# Redesigning a nanobody against a SpoU-type methyltransferase

The target was a bacterial tRNA/rRNA methyltransferase SpoU type domain-containing protein.

Target sequence: MNKNTVVILDNIRSRENVGSIFRTSDAVGVKKIYLCGITPTPAVQFSISNFQFSKQSKKTDKIAKTALGAEKWVPWEYHKQTWRLIEQLKKEGYKIVALEKTRNAEDIFGFKSKSKVALIVGNEVNGLSPETLKRSHKIVAIPQYGQKESLNVAVAFGIATYLIVHNHY

Starting nanobody, numbered sequentially along the chain: QVQLAETGGGLVQPGGARTLSCAASESSSNIVVMGWYRQAPGKPRELVAEITNRGRITYGDSLKGRFTISRDNAANTVNLQMNNLAPEDTALYYCNAHVYRDGGITDYWGQGTQVTVSS

Folding the sequences together gives this model.
Amino acid sequence: MNKNTVVILDNIRSRENVGSIFRTSDAVGVKKIYLCGITPTPAVQFSISNFQFSKQSKKTDKIAKTALGAEKWVPWEYHKQTWRLIEQLKKEGYKIVALEKTRNAEDIFGFKSKSKVALIVGNEVNGLSPETLKRSHKIVAIPQYGQKESLNVAVAFGIATYLIVHNHY
Amino acid sequence: QVQLAETGGGLVQPGGARTLSCAASESSSNIVVMGWYRQAPGKPRELVAEITNRGRITYGDSLKGRFTISRDNAANTVNLQMNNLAPEDTALYYCNAHVYRDGGITDYWGQGTQVTVSS
């Protein structure tokens, strides 16, 4: 079990992508998922003394549909402001690694870290926020050789997370 | 290293408009964030607007939609369109750029360009 990697979802829009990320995170063994900003969260089931109520079930079916129960096993937290979480994780000794397509991004296949890693993935349309990028220690990218501009965020996440966990040390 | 050349400052009438421009001396797609900050007399420097190489924007809290930032990645320039200017917008406006190079992020600042809105 890998205890050295956490993941930050910075304003992911799609519930299906979030659910897929939960499933992959369970498989990889990531320590925790941080859901930030507009990123949807799994349903919170609560009980009141005379009944159970799950008003969130319809909204979170898409997360549960793709997560297949992983949202119940992988620890997660919600944070409104990604930058505050990043600063907290830095104080806990995490290297902040942004997954973002830039020309000078480090090729993820060769990326290694001695420190525990907080991997950040961003919005499906416009990527990571300015405040996230400027607070990152490293920017990594998955090499792309074809004509398409980007990978689906859940797919890119899976590739990046397995490589980071495998290449640690 | 990376030098930032600001243009477009000067004296403006209240209600007027101005465009600030900042060009980076180094042609590089490794500039991941460009933006504008301002500092009015007796006040701390504050974010006006910043934009990533993928076009994601953050505006400062006090601007209320009067300012628009845009970026030309090919020219390594960032522009700030300022509309409906008021005396409280009088400040020294600084261009800022964050560059990812050699496995790290370094930021650079311009010298600043003065915008003065006559009262």
């Amino acid at each position: 079990m890998n205890k050295n990697t956490v993941v930050i979802l910075d304003n992911i829009r799609s519930r299906e992508n979030v659910g897929s990320i939960f499933r992959t995170s369970d498989a990889v063994g990531v320590k925790k998922i941080y859901l930030c900003g507009i990123t949807p969260t799994p349903a919170v089931q609560f009980s009141i003394s005379n009944f159970q109520f799950s008003k969130q079930s319809k909204k979170t079916d898409k997360i549960a549909k793709t997560a297949l129960g992983a949202e119940k096993w992988v620890p997660w937290e919600y944070h409104k402001q990604t930058w505050r979480l990043i600063e907290q994780l830095k104080k806990e000794g995490y290297k902040i690694v942004a997954l973002e397509k830039t020309r000078n991004a480090e090729d993820i296949f060769g990326f290694k870290s001695k420190s525990k890693v907080a991997l950040i993935v961003g919005n499906e349309v416009n990527g990571l926020s300015p405040e996230t990028l400027k607070r990152s220690h490293k920017i990594v990218a998955i090499p792309q050789y074809g004509q398409k501009e980007s990978l689906n965020v859940a797919v890119a996440f899976g590739i990046a997370t397995y490589l980071i966990v495998h290449n640690h040390y | 290293q990376v030098q930032l050349a600001e243009t477009g400052g000067g004296l403006v009438q209240p209600g007027g408009a101005r465009t600030l421009s900042c060009a980076a001396s180094e042609s590089s797609s490794n500039i991941v964030v460009m933006g504008w900050y301002r500092q009015a007399p007796g006040k701390p420097r504050e974010l006006v607007a910043e934009i990533t190489n993928r076009g994601r924007i953050t505006y400062g809290d006090s601007l209320k939609g009067r300012f628009t930032i845009s970026r030309d990645n090919a020219a390594n320039t960032v522009n700030l369109q300022m509309n409906n200017l008021a005396p409280e917008d009088t400040a020294l406006y600084y261009c800022n750029a964050h560059v990812y190079r050699d496995g790290g992020i370094t930021d650079y600042w311009g010298q600043g360009t003065q915008v003065t809105v006559s009262s």

All structures and outcomes described here came from computation, not from experiment.

## Step 1: N30V + R54K

With N30V + R54K in place, the target was predicted to be engaged less well than by the starting design, which remained the running best. In CDR1, Val30 lay against target Asn104, as Asn30 had. In CDR2, Lys54 kept the arginine's salt bridge to target Glu100 and also packed against it. Such similar contacts did not explain the decline.

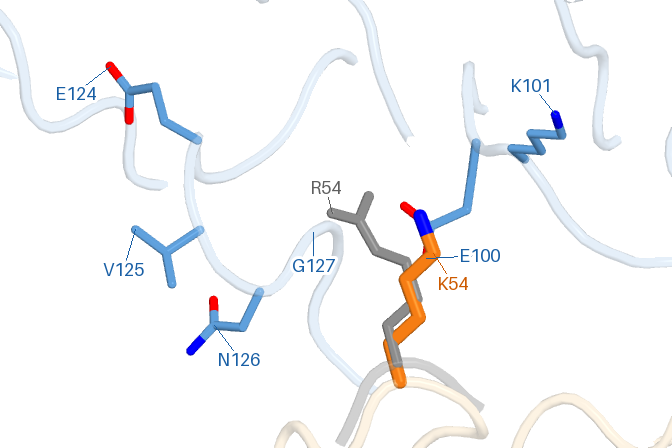
R54K near target Glu100 and Asn126, with the old side chain in gray, the new one in orange and target residues in blue. Only one of the repeated predictions is pictured each time, with dashes for its possible hydrogen bonds; a bond that most other predictions lack is treated as absent in the text.

## Step 2: G103P

G103P was expected to weaken binding and was set aside. The backbone of Gly103 in CDR3 had hydrogen-bonded to target Lys138, whereas proline only grazed target His137. Proline restricts the backbone and lacks an amide hydrogen, either of which may have mattered. Binder Asp102 gained a salt bridge to Lys138, but binder Ser29 lost its hydrogen bond to target Arg103.

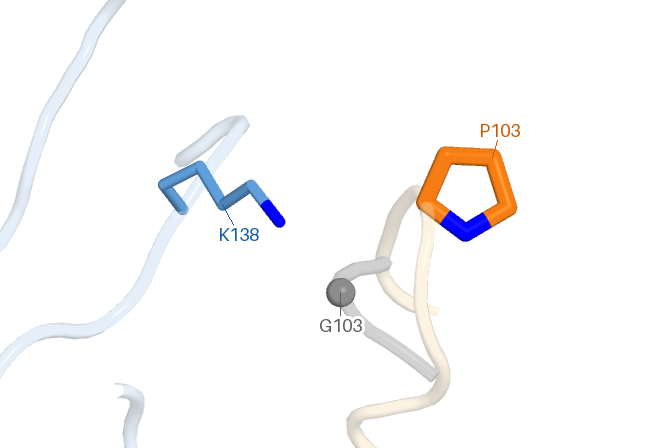
G103P beside target Lys138.

## Step 3: T58N

When introduced into this binder, T58N improved predicted binding, giving a new running best. Like the threonine, Asn58 in CDR2 rested on target Pro130 and hydrogen-bonded to target Glu131. Elsewhere, binder Val33 gained contact with target Lys134. The longer amide side chain may have let the binder settle more comfortably on this helix, although its own contacts showed no clear cause.

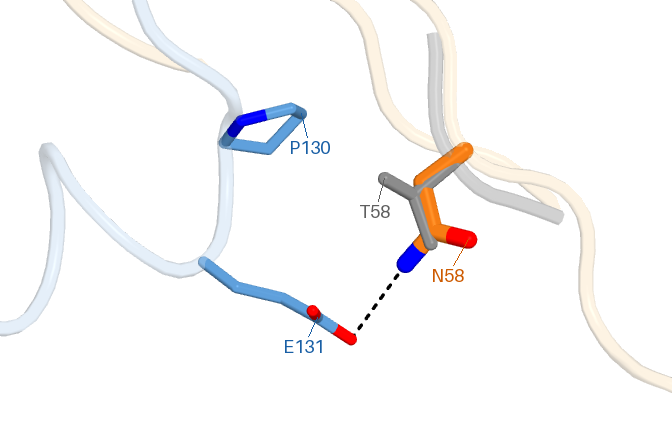
T58N beside target Pro130 and Glu131.

## Step 4: R56Y + I105L

Against the target, the R56Y + I105L variant was predicted to outperform the running best, and both replacements were kept. Arg56 in CDR2 had lain along target Asn126, Ser129 and Pro130, hydrogen-bonding to the Gly127 backbone. Tyr56 traded that bond for one to target Asn11 and extended the packing to Leu128.

In CDR3, Ile105 had touched target Ser136, while Leu105 met Lys134 and Ile139. Both the broad ring and the differently branched leucine plausibly fitted the surface better, but their contributions could not be separated.

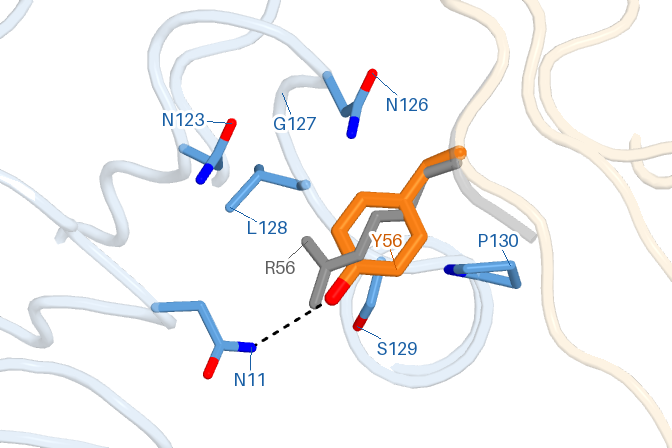
R56Y with target Asn11 and the stretch from Asn126 to Pro130.

## Step 5: S28T + Y100D

S28T + Y100D: a far worse binder in the prediction, and not retained. Tyr100 in CDR3 had packed against target Asn104, Ala105, Lys138 and Ile139 and hydrogen-bonded to the Ile139 backbone. Asp100 hardly reached this patch. Binder Ser28 had lacked a steady partner, and Thr28 only brushed target Asn104.

Hydrogen bonds to target Asn11, Asn104 and Lys134 also vanished. Exchanging a large ring for a short, charged group was the likelier cause, though it was not tested alone.

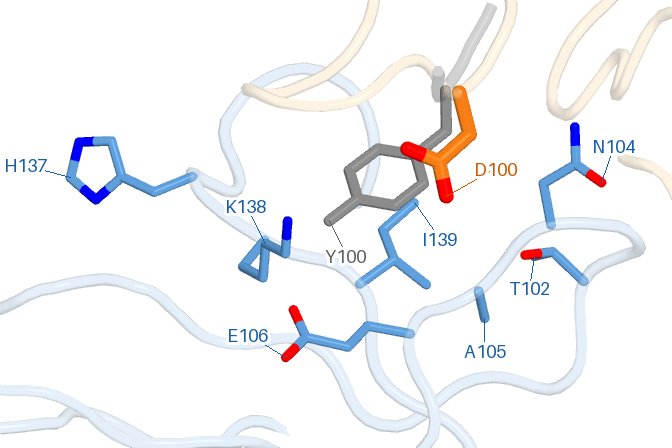
Y100D among target Asn104, Ala105, Lys138 and Ile139.

## Step 6: S29F + Y56G

With S29F + Y56G in place, modelled engagement was poorer than for the running best, so the pair was dropped. Binder Ser29 had touched target Arg103, but Phe29 found no stable contact. Gly56 gave up the tyrosine's hydrogen bond to target Asn11 and merely skimmed Asn126 and Pro130. Lost packing at either position could account for the result.

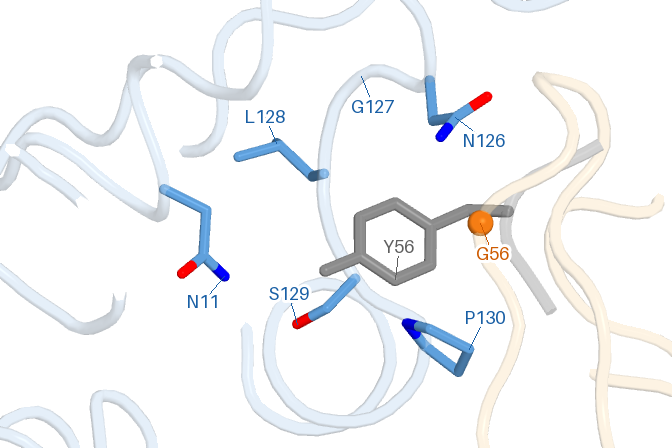
Y56G near target Asn11, Asn126 and Pro130.

## Step 7: N58F + G104R

N58F + G104R was expected to weaken binding and was not adopted. Phe58 lay against target Pro130 and Glu131 but could not reproduce the asparagine's hydrogen bond, probably a poor trade beside a carboxylate. In CDR3, Gly104 had lightly touched target His137, while Arg104 had no consistent partner and may have cost the loop useful flexibility. Binder Tyr56 did add contact with target Gly127.

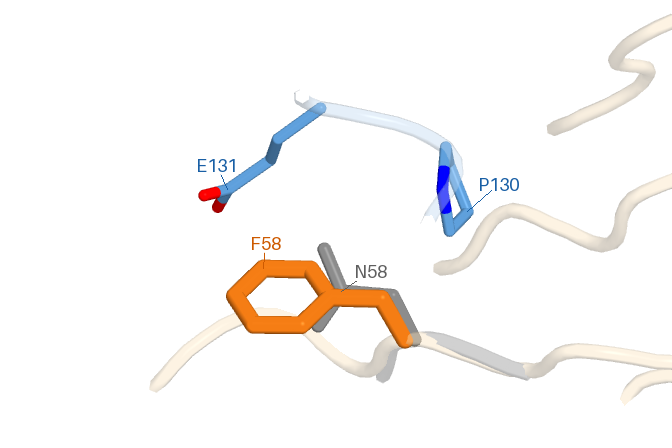
N58F beside target Pro130 and Glu131.

## Step 8: N30R + Y56N

Introducing N30R + Y56N had essentially no effect on predicted binding, and the running best stood. Arg30 stayed against target Asn104 but lost the hydrogen bond to it. Asn56 covered target Asn126, Leu128, Ser129 and Pro130 as tyrosine had, replacing the Asn11 bond with bonds to Asn126 and the Gly127 backbone. This suggested that a well-placed amide could stand in for the ring.

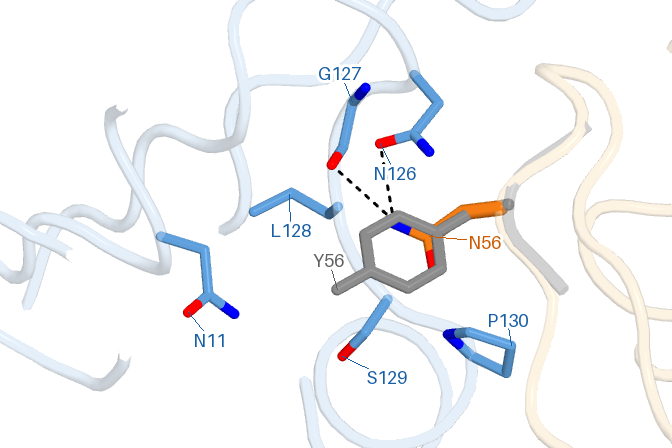
Y56N with target Asn11, Asn126 and Gly127.

## Step 9: E50K + R54N

The E50K + R54N variant was computed to perform far worse than the running best and was discarded. It could not be placed reliably on the target, leaving only the old contacts as a guide. Binder Glu50 had touched target Pro130 and formed a salt bridge with Lys134. Binder Arg54 had paired with target Glu100, bonded to the Val125 backbone and leaned on Asn126 and Gly127. Reversing one charge and removing the other presumably broke both salt bridges.

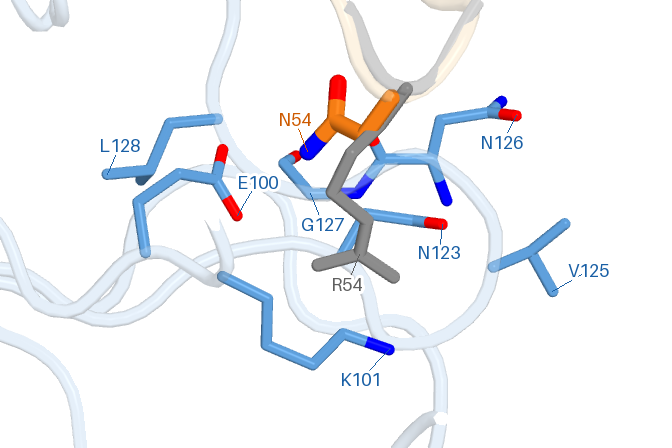
R54N near target Glu100, Val125 and Asn126, with the variant laid onto the earlier design's pose.

## Step 10: S29L + N53Y

S29L + N53Y: a better predicted binder, and the new running best. Asn53 in CDR2 had hydrogen-bonded to target Thr102, whereas Tyr53 spread across Lys101, Thr102 and Arg103. Leu29 made less contact with target Arg103 than serine had.

Nearby, the backbones of binder Ser27 and Ser28 gained hydrogen bonds to target Arg103 and Asn104, respectively, and binder Asn30 switched its bond from Asn104 to Thr102. The bonds from binder Tyr37 to target Lys134 and binder Tyr56 to target Asn11 were lost. The gain may have come from the ring's packing, a reseated CDR1, or both.

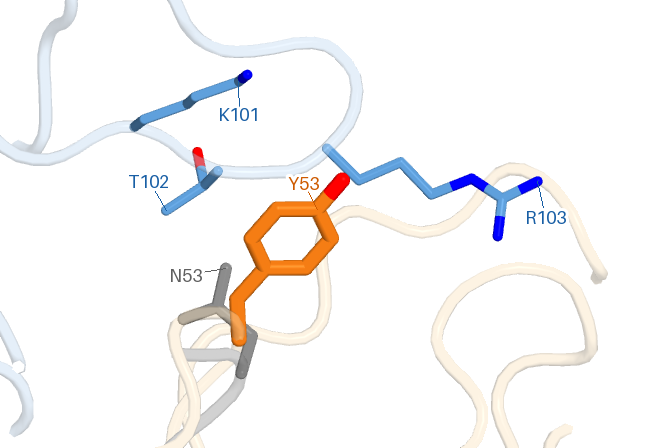
N53Y with target Lys101, Thr102 and Arg103.

## Step 11: Y56T

With Y56T in place, the target was predicted to be engaged far less well, so tyrosine stayed. Binder Tyr56 had covered target Asn126, Leu128, Ser129 and Pro130, and no dependable binding arrangement emerged for the variant. Size alone seemed an insufficient explanation, since designs with asparagine or even glycine had suffered less, albeit in other backgrounds. Threonine's branching next to the backbone may have fitted poorly.

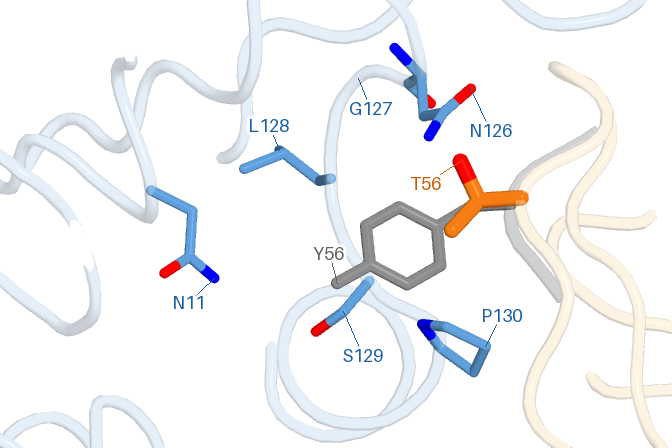
Y56T near target Asn126 to Pro130, with the variant superimposed on the earlier design's pose.

## Step 12: R54V

R54V was expected to weaken binding greatly and was rejected. Binder Arg54 had reached target Glu100 and the loop from Val125 to Gly127. The variant docked differently, with Val54 against target Arg135 and His137. A short, nonpolar side chain can supply neither the salt bridge nor the hydrogen bond, so the shift suggested that position 54 helped orient the nanobody.

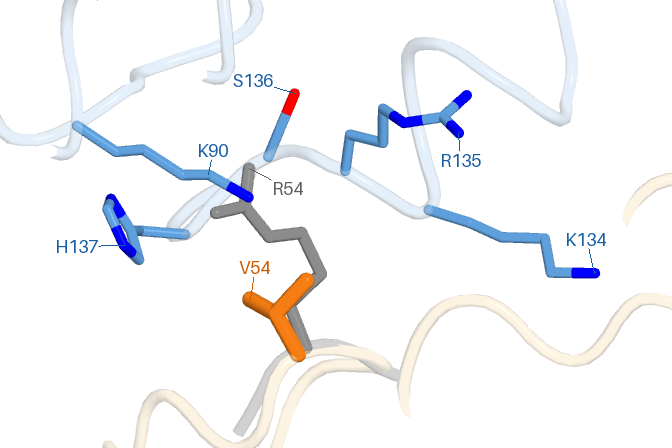
R54V near target Arg135 and His137, with the old binder laid onto the new pose.

## Step 13: S27E + T52L

When introduced, S27E + T52L severely impaired predicted binding, and neither was kept. The modelled complex was too uncertain to reveal new contacts. Binder Thr52 had sat against target Pro130 and Leu133, where the larger leucine may not have fitted. Binder Ser27 had bonded to target Arg103 through its backbone, which glutamate could in principle also do, but neither replacement was tested alone.

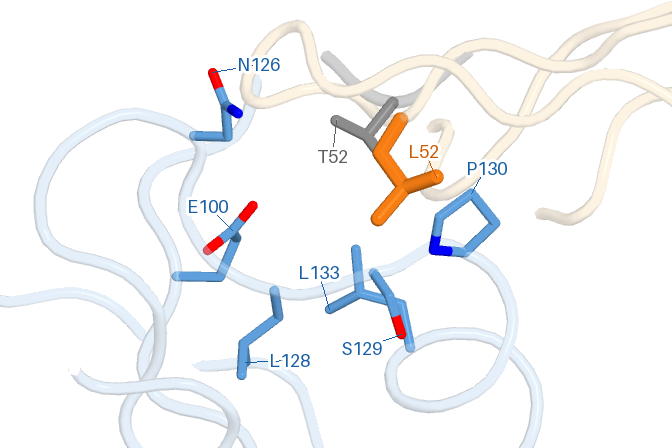
T52L near target Pro130 and Leu133, with the variant placed on the earlier design's pose.

## Step 14: S28L + Y56F

Against the target, the S28L + Y56F variant was predicted to perform far worse than the running best and went no further. Phe56 kept contact with target Asn126 and Leu128 but not Ser129 or Pro130, hinting that the tyrosine hydroxyl helped position the ring. Leu28 lost the serine's backbone bond to target Asn104, and neighbouring CDR1 bonds to target Thr102 and Arg103 disappeared too. A new bond from binder Arg54 to the target's Glu124 backbone evidently did not compensate.

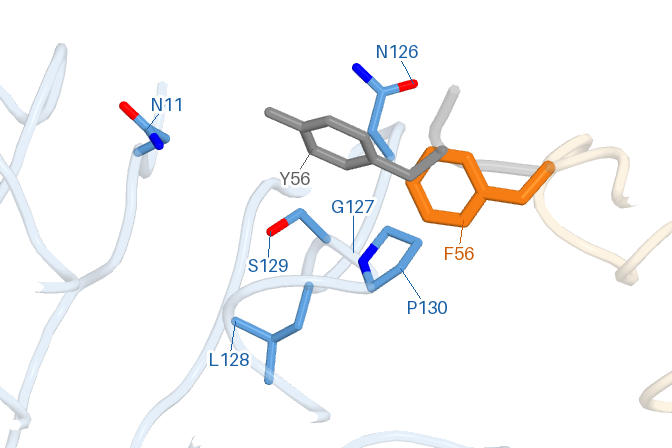
Y56F with target Asn126, Leu128, Ser129 and Pro130.

## Step 15: R54K

R54K: no appreciable change in predicted binding, so arginine remained. Lys54 touched target Glu100 without the arginine's salt bridge or loop contacts. Binder Tyr37 regained its bond to target Lys134, while binder Tyr53 lost contact with target Lys101 and binder Ala74 its backbone bond to target Arg103.

A long, positive side chain near Glu100 apparently sufficed. This cast suspicion on N30V in step 1, although the background had since changed.

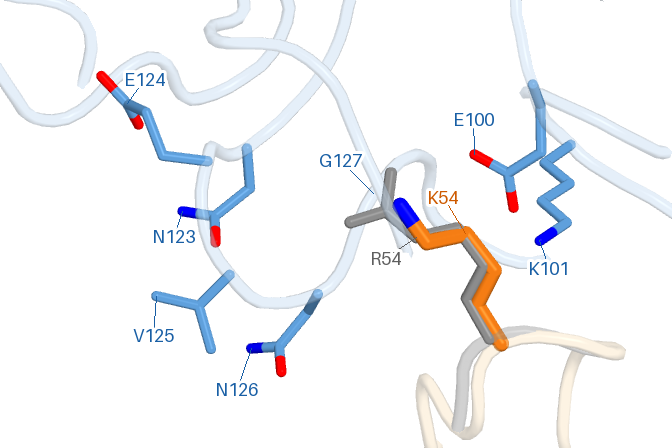
R54K near target Glu100, Val125 and Asn126.

## Step 16: T52Y + Y100D

With T52Y + Y100D in place, computed engagement was far poorer, and the running best was unchanged. No trustworthy placement on the target was found. Tyrosine may have crowded target Pro130 and Leu133, where binder Thr52 had fitted. Aspartate removed the binder's Tyr100 ring from target Glu106, Lys138 and Ile139, and would have brought a negative charge toward Glu106, the tyrosine's hydrogen-bond partner. Either change might have been enough.

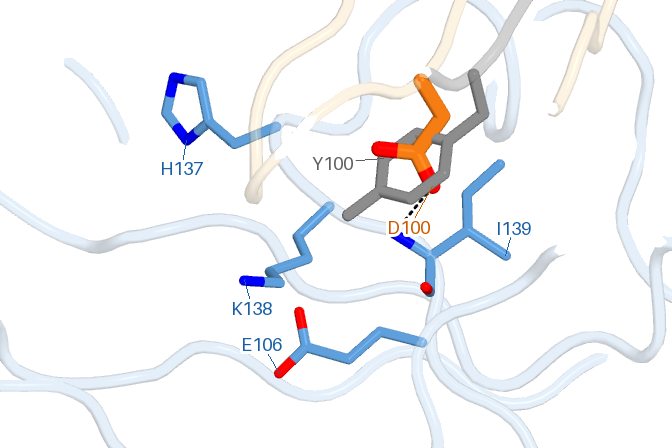
Y100D with target Glu106, Lys138 and Ile139.

## Step 17: S28W + Y100H

S28W + Y100H was expected to weaken binding sharply and was not carried forward. His100 retained contact with target Ile139 but lost the tyrosine's hold on Glu106 and Lys138. Trp28 only grazed target Arg103 and lacked the serine's backbone bond to Asn104. The same neighbouring CDR1 bonds disappeared as in step 14, suggesting that bulk at position 28 disturbed that loop, so the smaller ring at 100 could not take all the blame.

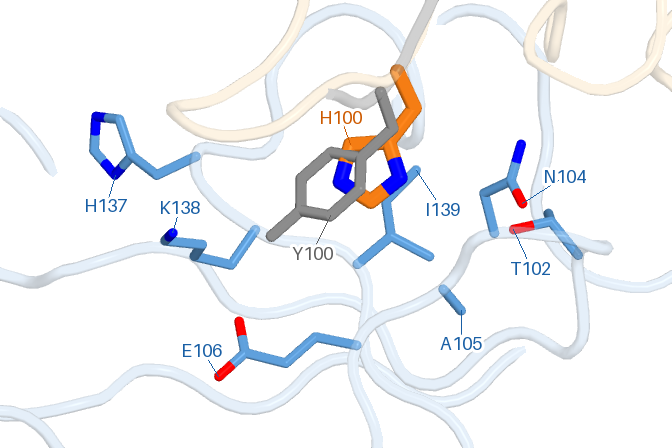
Y100H with target Glu106, Lys138 and Ile139.

## The final design

The overall best design came from step 10. It carried S29L + N53Y + R56Y + T58N + I105L and was predicted to bind far better than the start, with a confidently modelled interface.

Final sequence: QVQLAETGGGLVQPGGARTLSCAASESSLNIVVMGWYRQAPGKPRELVAEITYRGYINYGDSLKGRFTISRDNAANTVNLQMNNLAPEDTALYYCNAHVYRDGGLTDYWGQGTQVTVSS

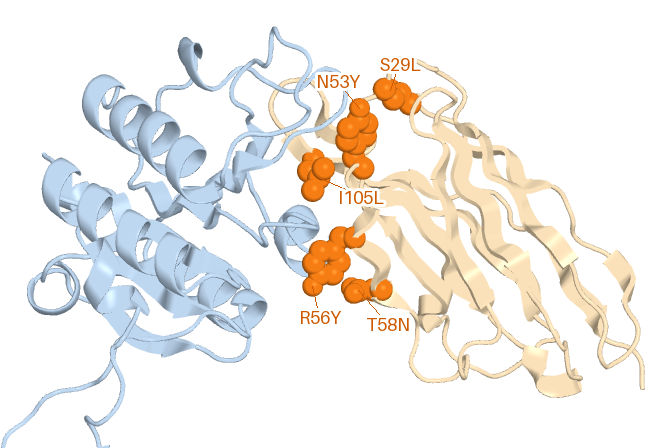
The whole final complex, with the target in pale blue, the binder in pale orange and the side chains that differ from the start as orange spheres.

## What this target wants from a binder

The predictions favored an interface built largely on CDR2. On the target helix bearing Pro130 to Lys134, they favored an acidic Glu50 opposite the lysine, a compact Thr52 and a hydrogen-bonding Asn58. Binder position 54 suited arginine or lysine near target Glu100. Position 56 suited tyrosine, or possibly asparagine, each offering both packing and a polar tip along target Asn126 to Pro130.

Around this core, the favored design laid Tyr53 on target Lys101 to Arg103, with small, polar Ser28 and Asn30 hydrogen-bonding to the same loop. In CDR3, Tyr100 and Leu105 gave aromatic and aliphatic cover to target Ile139.

The clearest replacements to avoid, each tested alone, were valine at binder position 54, threonine at 56 and proline at 103. With less certainty, because they came in pairs, the predictions also disfavored bulk at 28 or 52, charge reversal at 50, glycine at 56, phenylalanine at 56 or 58, and smaller residues in place of Tyr100.